Target, an ACT domain-containing protein from a Micrarchaeota archaeon: MDKVRKEKELVVVSENKVGVLHEISYRLSKAGINIDSIFAYVSDWEAVFRLVTTDHDTARRELIKIPYIKSIDSKEIVVIRMEDKPGSLANLMERLRRLNVDIETTYIIYRDGKYTDVALQPSEISADALLNLLKNNLK

Starting nanobody: EVQLVESGGGLVQAGGSLRLSCAASGSNISLGKVGWYRQAPGKQRVVVASIYEEDITGYSNSVKGRFTISRDNAKNTVYLQMNSLKPEDTAVYYCWLFQRSSGEYWGQGTQVTVSS

In silico complex, binder last:
């Protein structure tokens, strides 16, 4: 298992209306696509959904068919697997601080009591640059 | 400056057909999502149909099977073919363009009136 990898995130911008998340989940279910992680918020009267799914390209094609979805972007993020223990996230953040890496967005994608997968979106460097920094500085 | 200009609206009897056109300038419609909204008297503006990339289309349930969205990228123009029109389709129809880098744009609207 690669400890550090790139993943693709869908950024879905929609009209802010009742039932958007239900329609998204229904369409992905009909396409046989699982949602590994979802984060949703409202910005400037729009609903925004950030999704990591089991089939990125198919999910993008299915969701853009929803007429009130305005856009879908694909964004690269870095995912790091670490032990699911108290202090693991703090240790990761200390490494990023020492490397002078600022993180714009972070969230947990998966945890199972043994491992935690954490998504990282850097603010000033590319996902490729962050991936390389983490790979070159693994311990 | 992005401009969207609709044409093709008018008065038609129920069961008839109309074709709406939206000519875009200042932006390439092939690079974003384009579509049609409508606003009936006293109602909110709602999406009717959309097209993304070459041929990924979406329709509201109220028009599915009766309306067809298409586009001609060489003319930078999007179309809405409206068949089997009902009085409930009476509305001002607006062309809409969304581009990630600059947001959304609207046309001035074209009136469609379907008489019984």
């Amino acid at each position: 298992m690669d400890k550090v990898r790139k993943e693709k995130e869908l950024v879905v911008v929609s009209e802010n209306k009742v039932g958007v998340l239900h329609e998204i989940s229904y369409r992905l279910s009909k396409a046989g696509i699982n949602i590994d992680s979802i984060f949703a918020y409202v910005s400037d009267w729009e609903a925004v959904f950030r999704l990591v799914t089991t089939d990125h390209d198919t999910a993008r094609r299915e969701l853009i068919k929803i007429p009130y979805i305005k856009s879908i972007d694909s964004k690269e993020i870095v995912v790091i697997r670490m032990e699911d223990k108290p202090g693991s996230l703090a240790n990761l953040m200390e490494r990023l601080r020492r490397l002078n890496v600022d993180i714009e967005t972070t969230y947990i994608i998966y945890r199972d009591g043994k491992y935690t997968d954490v998504a990282l979106q850097p603010s000033e460097i590319s996902a490729d640059a962050l991936l390389n920094l983490l790979k070159n500085n693994l311990k | 400056e992005v401009q969207l200009v609709e044409s093709g609206g008018g008065l038609v009897q129920a069961g008839g057909s109309l074709r709406l056109s939206c000519a875009a300038s200042g932006s390439n419609i092939s690079l974003g999502k384009v579509g049609w909204y409508r606003q009936a008297p006293g109602k909110q503006r709602v999406v009717v149909a959309s097209i993304y990339e070459e041929d990924i289309t979406g329709y509201s349930n109220s028009v599915k099977g009766r309306f067809t969205i298409s586009r001609d990228n060489a003319k930078n123009t999007v179309y809405l073919q409206m068949n089997s029109l009902k009085p409930e389709d009476t509305a001002v129809y607006y062309c809409w363009l969304f581009q990630r880098s600059s947001g959304e744009y609207w046309g001035q609207g074209t009136q469609v009136t379907v008489s019984s």

The site on the target ran from a helix (Arg60, Arg61, Ile64, Lys65) through a loop (Ile66 to Ile69) into a strand (Lys70 to Asp73), with Val13, Glu15 and Glu46 alongside. The nanobody met the helix with CDR2, the loop with CDR1 and its framework, and the strand with CDR3. Numbering is sequential along each chain, not an antibody scheme. All structures and effects here are model predictions, and none was tested experimentally.

The starting nanobody served as the working design, and the first mutations were Tyr59 to Val and Phe98 to Tyr. Tyr59, in CDR2, only grazed the target's Pro67, while Phe98, in CDR3, lay against its Lys70 and Ser71. In silico, affinity was about on par with the working design, so neither mutation was kept. Both new side chains made the same contacts as the old ones.

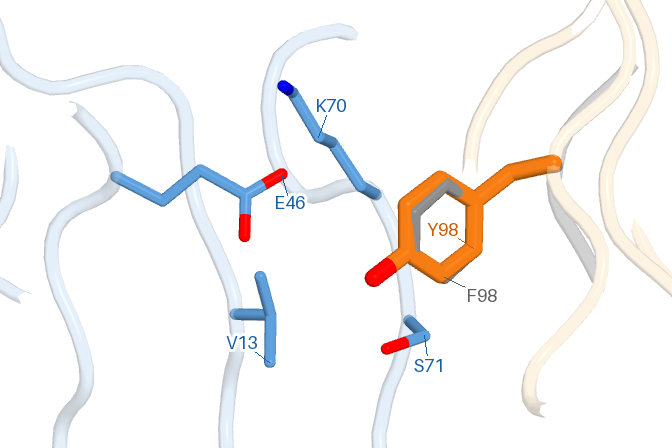
Phe98 to Tyr near Val13, Glu46, Lys70 and Ser71, with the old side chain gray, the new one orange and target residues blue. Here and below, any dashes link polar atoms that lie close in one sampled model; the description keeps to bonds found in a majority of the models.

Next came Ser50 to Phe, at a CDR2 residue that just brushed the target's Pro67. This was classed as reducing predicted affinity. No reliable pose emerged, possibly because a phenyl ring needs more room than the target's loop leaves there.

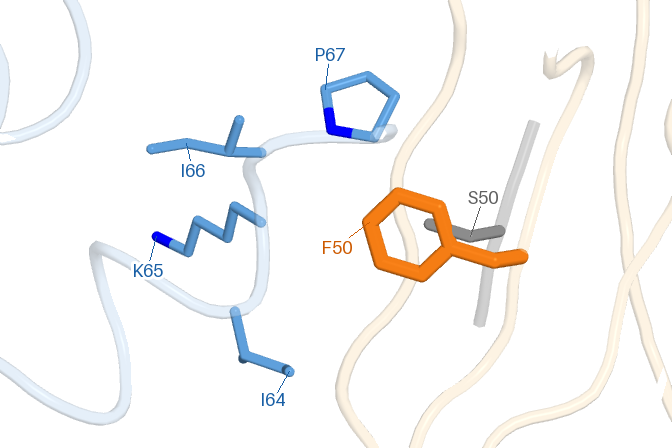
Ser50 to Phe beside the target's Ile64, Lys65, Ile66 and Pro67.

Take Glu53 to Ile together with Phe98 to Leu. Glu53, in CDR2, formed a salt bridge with the target's Arg60, and Phe98 rested on its Lys70 and Ser71. The pair hurt predicted binding, and the complex could not be modelled with confidence. A charge and an aromatic ring had gone at once, so either could have been responsible.

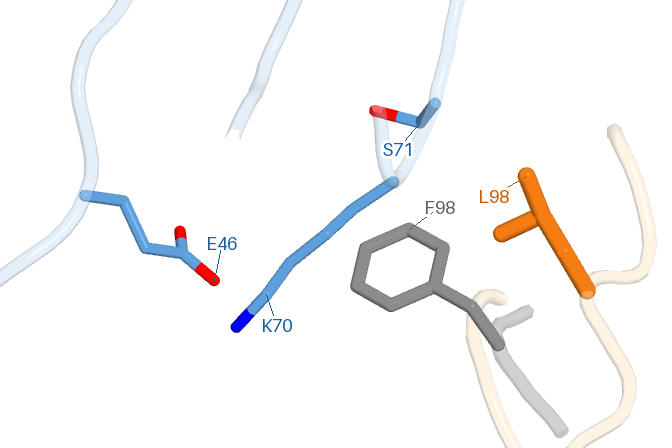
Phe98 to Leu near the target's Glu46, Lys70 and Ser71.

Two changes were then made in CDR3: Phe98 to Tyr, at the ring on the target's Lys70 and Ser71, and Gln99 to Leu, at a residue with no consistent target contact. The predicted outcome was an improvement, and this became the working design. Tyr98 packed as Phe had, and Leu99 still made no lasting contact, so the contacts did not explain the gain.

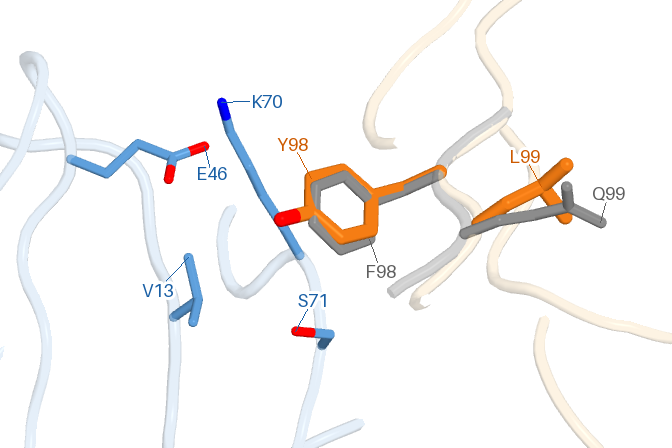
Phe98 to Tyr and Gln99 to Leu, with the target's Val13, Glu46, Lys70 and Ser71.

The next design combined Tyr52 to Arg with Tyr98 to Leu. Tyr52, in CDR2, leaned on the target's Ile64, and Tyr98 on its Lys70 and Ser71. Computed affinity fell far below the working design's, with no dependable pose. An arginine might be repelled by the target's Arg60, but the simultaneous loss of the ring at 98 left the cause open.

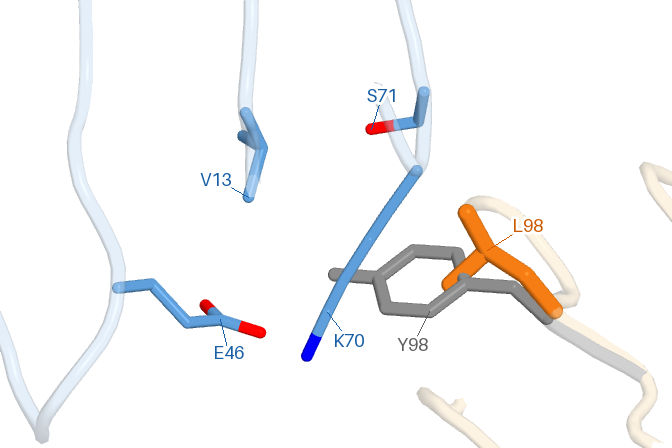
Tyr98 to Leu, superimposed on the working design, near the target's Val13, Glu46, Lys70 and Ser71.

Tyr52 to His put a smaller ring in place of the one on the target's Ile64. It came out roughly neutral for predicted affinity and was not kept. His52 still packed on Ile64, and the salt bridge to the target's Arg60 passed from the binder's Glu53 to Glu54. That suggested the neighbouring acids could substitute for each other.

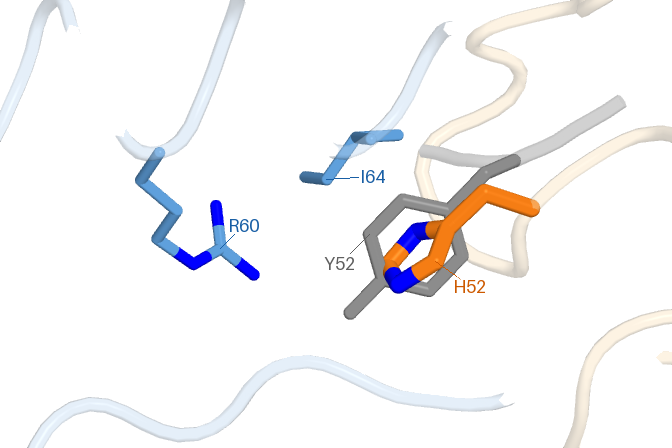
Tyr52 to His beside the target's Arg60 and Ile64.

Consider Glu104 to Asp, which shortened the CDR3 acid paired with the target's Lys70. It helped predicted binding and was carried forward. Asp104 kept the salt bridge, although it sat near the like charge of the target's Glu46. Elsewhere, the binder's Ser50 settled against Pro67 and its Tyr52 gained a hydrogen bond to Arg60. The shorter side chain may have let the whole nanobody seat a little differently.

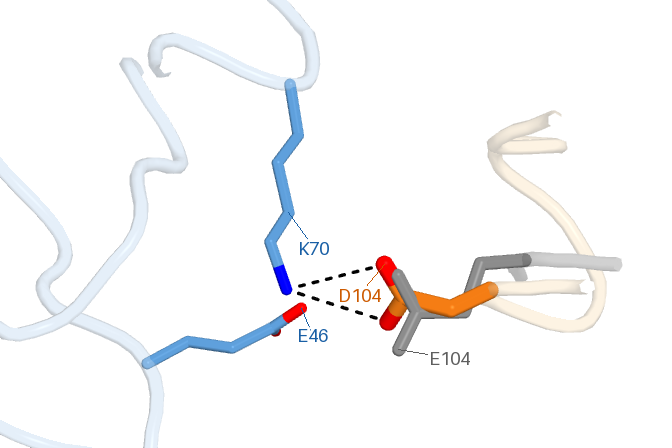
Glu104 to Asp with the target's Glu46 and Lys70.

The same shortening was applied in CDR2 with Glu53 to Asp, at the residue bridging to the target's Arg60. The modelled outcome was essentially no change, and Glu53 stayed. Asp53 made no persistent contact with the target, so this particular salt bridge appeared dispensable.

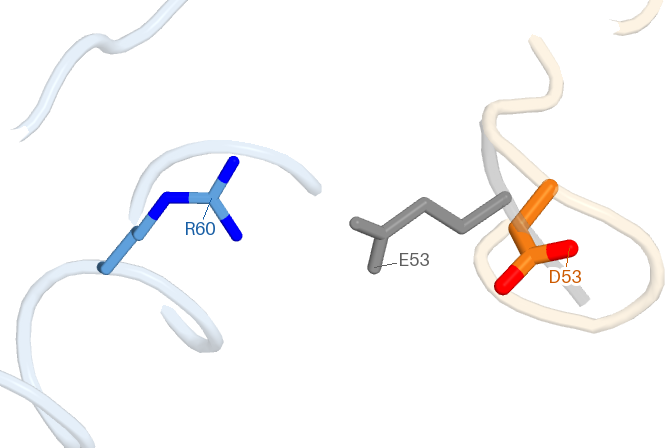
Glu53 to Asp near the target's Arg60.

Lys33 to Phe altered a CDR1 residue that hydrogen-bonded to the backbone of the target's Ile64, Ile66 and Ile69 and packed against Ile64 and Lys70. In silico, affinity declined sharply. Phe33 touched Ile64 and the stretch from Ile69 to Ile72, but the backbone hydrogen bonds were gone, as was the bond from the binder's Tyr52 to Arg60. Lysine's ammonium group probably satisfied carbonyl oxygens exposed where the helix turns into the loop, which a phenyl ring cannot do.

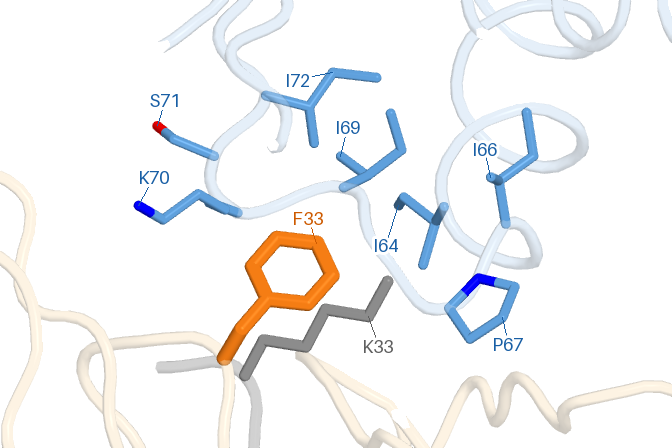
Lys33 to Phe among the target's Ile64, Ile66, Pro67 and Ile69 to Ile72.

Then came Tyr52 to Asp, replacing the ring that lay on the target's Ile64 and now hydrogen-bonded to Arg60. The mutation was classed as enhancing predicted affinity and joined the working design. Asp52 formed a salt bridge with Arg60 while still touching Ile64. The binder's Glu54 also engaged Arg60 as Glu53 let go, and its Arg100 came to rest on Ser71. A charged partner seemed to suit the target's arginine better than a neutral hydroxyl.

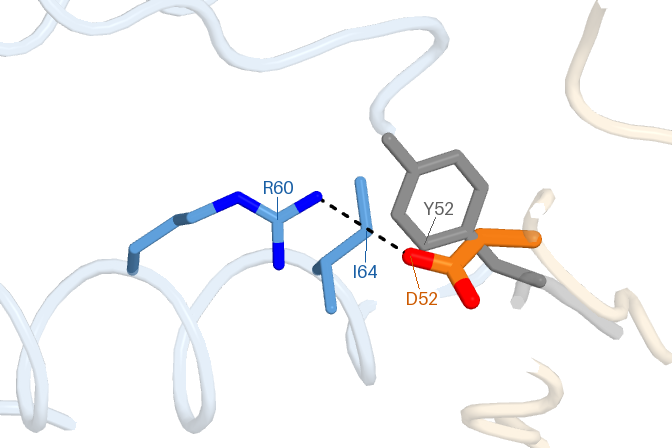
Tyr52 to Asp beside the target's Arg60 and Ile64.

Now for Tyr98 to Phe. By this point Tyr98 hydrogen-bonded to the target's Glu46 as well as covering Lys70 and Ser71. The reversal made little difference to predicted binding, and Tyr stayed. Phe98 lost the hydrogen bond but kept the packing, so the hydroxyl appeared to add little. This hinted that Leu99 had contributed to the earlier gain, though it was never tried alone.

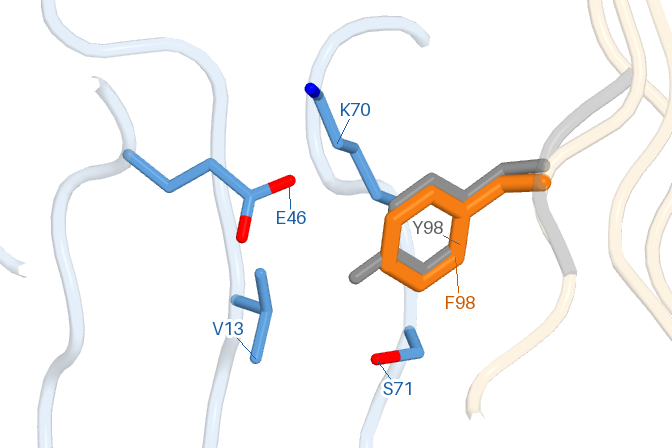
Tyr98 to Phe near the target's Val13, Glu46, Lys70 and Ser71.

Two changes were made in CDR2: Glu54 to Gly and Ile56 to His. Glu54 was paired with the target's Arg60, and Ile56 nestled against its Arg61, Ile64 and Lys65. The predicted outcome was a large decline. The nanobody took up a different pose, with Gly54 making no regular contact and His56 against the target's Glu15. Losing both a salt bridge and a hydrophobic contact probably loosened the hold on the helix, but their shares could not be separated.

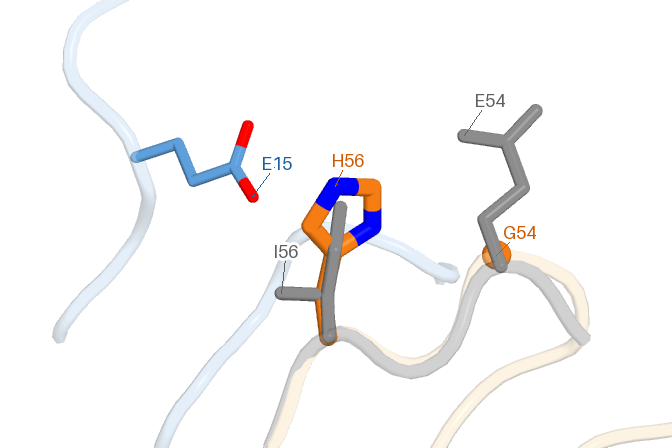
Ile56 to His and Glu54 to Gly, with the two binders superimposed and the target's Glu15 drawn.

Another design paired Tyr98 to Trp with Asp104 to Ser. Both old residues met the target's Lys70, Asp104 through a salt bridge and Tyr98 through packing, and Tyr98 also reached Ser71 and Glu46. Computed affinity dropped well below the working design's. Trp98 kept the tyrosine's contacts, but Ser104 hardly reached Lys70, and the binder's Arg100 lost its packing on Ser71 and a hydrogen bond to the Ile72 backbone. The missing salt bridge was a plausible cause, though the bulkier ring could also have disturbed CDR3.

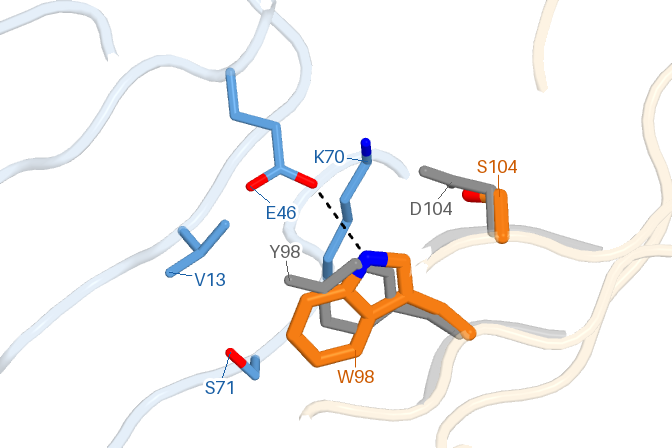
Tyr98 to Trp and Asp104 to Ser near the target's Val13, Glu46, Lys70 and Ser71.

Gly58 to Trp added a side chain where CDR2 skimmed the target's Lys65 and Pro67. It was classed as strongly reducing predicted affinity, and no convincing pose was found. The indole may have been too large for the gap, or the binder's backbone may have relied on glycine's flexibility.

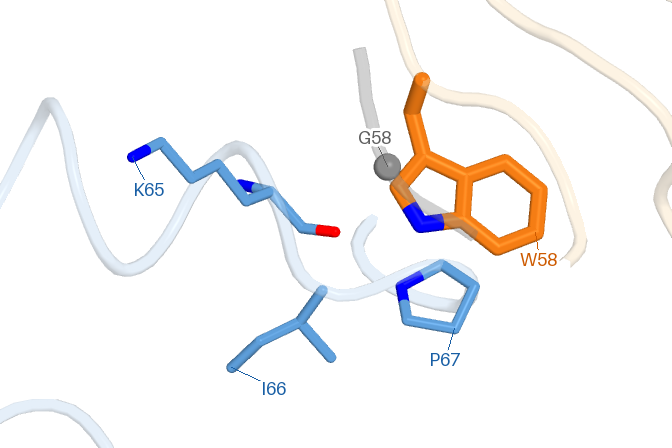
Gly58 to Trp beside the target's Lys65, Ile66 and Pro67.

Take Tyr98 to Leu on its own, replacing the ring that packed on the target's Lys70 and Ser71 and bonded to Glu46. It hurt predicted binding badly, leaving no reliable pose. Since Phe had been tolerated, the likely requirement was a flat aromatic face along the lysine's carbon chain, which branched leucine cannot offer. This mutation might also have sufficed to explain both earlier designs containing Leu98.

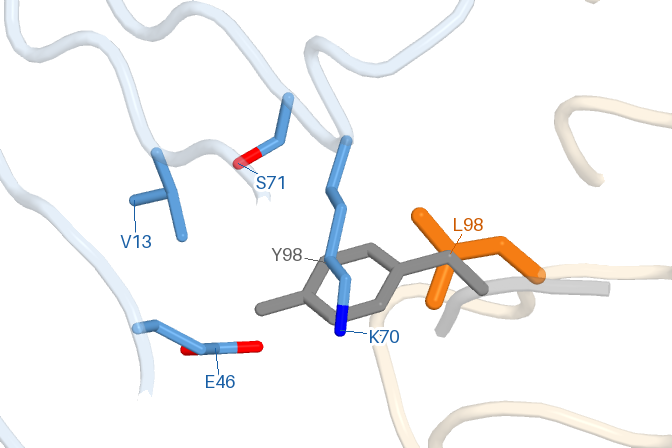
Tyr98 to Leu near the target's Val13, Glu46, Lys70 and Ser71.

A change was made in CDR1, Lys33 to Gln, at the residue bonded to the backbone of the target's Ile64, Ile66 and Ile69. The modelled outcome was a decline. The pose shifted, and Gln33 lay against the target's Arg61 instead. Glutamine can donate hydrogen bonds but is shorter and uncharged, so, taken with Phe33, this suggested that the site needed lysine's reach, its charge or both.

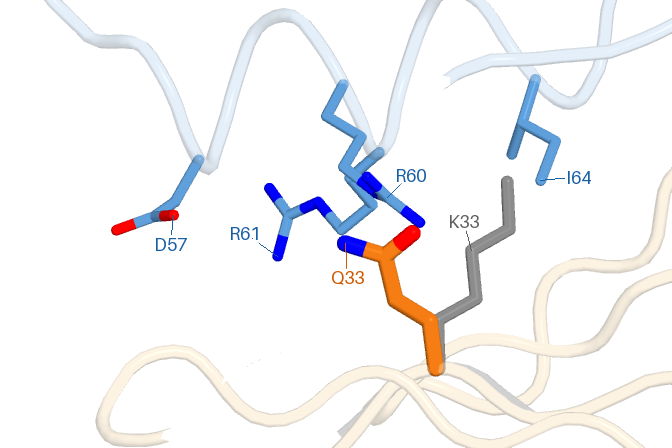
Lys33 to Gln, with the two binders superimposed, near the target's Asp57, Arg60, Arg61 and Ile64.

Asp52 to Phe returned a ring to the position that bridged to the target's Arg60 and touched Ile64. In silico, affinity declined relative to the working design. Phe52 still packed on Ile64, but the salt bridges to Arg60 from both position 52 and the binder's Glu54 disappeared, and its Arg100 lost contact with Ser71 and Ile72. As with Tyr and His, packing on Ile64 apparently offered less than pairing with the arginine.

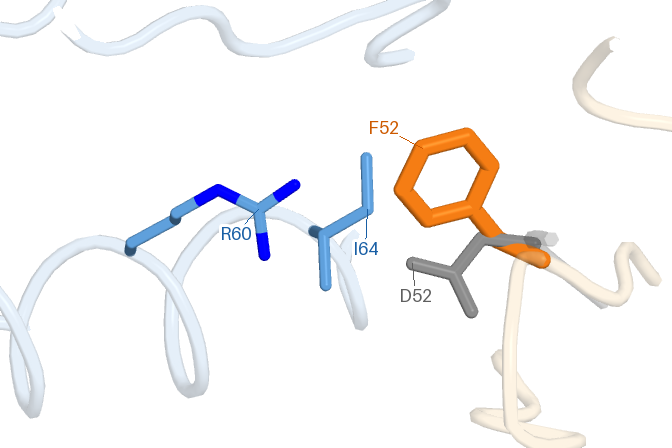
Asp52 to Phe beside the target's Arg60 and Ile64.

Ser50 to Arg lengthened a small side chain that now rested on the target's Pro67. It was classed as greatly reducing predicted affinity, and the model settled on no trustworthy pose. Phe had also fared poorly here, so crowding against the loop was the simplest explanation for both.

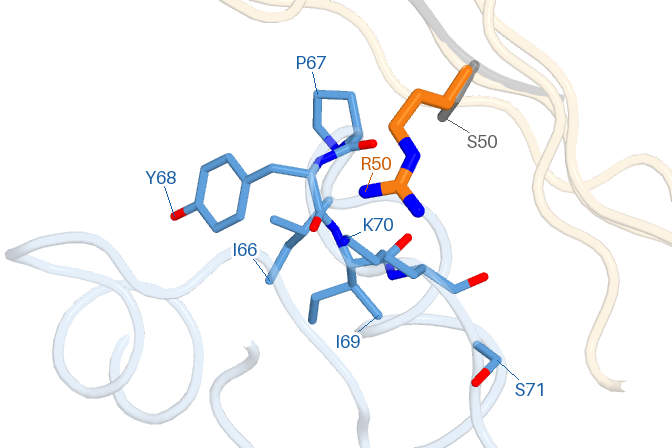
Ser50 to Arg, superimposed on the working design, beside the target's Ile66 to Ser71.

The best design overall carried Tyr52 to Asp, Phe98 to Tyr, Gln99 to Leu and Glu104 to Asp. It was predicted to bind far better than the start, although its modelled interface was only moderately confident.

Final nanobody: EVQLVESGGGLVQAGGSLRLSCAASGSNISLGKVGWYRQAPGKQRVVVASIDEEDITGYSNSVKGRFTISRDNAKNTVYLQMNSLKPEDTAVYYCWLYLRSSGDYWGQGTQVTVSS

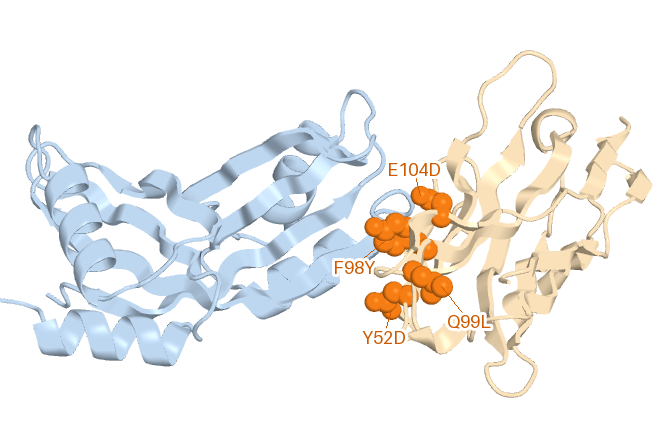
The final complex, with the target pale blue, the nanobody pale orange and side chains that differ from the start as orange spheres.

For this target, the predictions favored a lysine at binder position 33 to bond with the backbone of Ile64, Ile66 and Ile69. They favored an aspartate at 52 facing the target's Arg60, and Tyr or Phe at 98 over its Lys70 and Ser71. At 104 they favored an acid pairing with Lys70, with Asp ahead of Glu. The binder's Glu54 and Ile56 looked worth keeping against the helix, though they were only changed together. Its Tyr37, Val47, Trp96 and Arg100 also contacted the target, at Glu15, Pro67 and Tyr68, Lys70, and Asp73 respectively, but were never varied.

The models disfavored bulky side chains at binder positions 50 and 58 beside the target's Pro67, leucine at 98, and giving up the charge at 33 or 52, even for a hydrophobic ring that still packed against the target.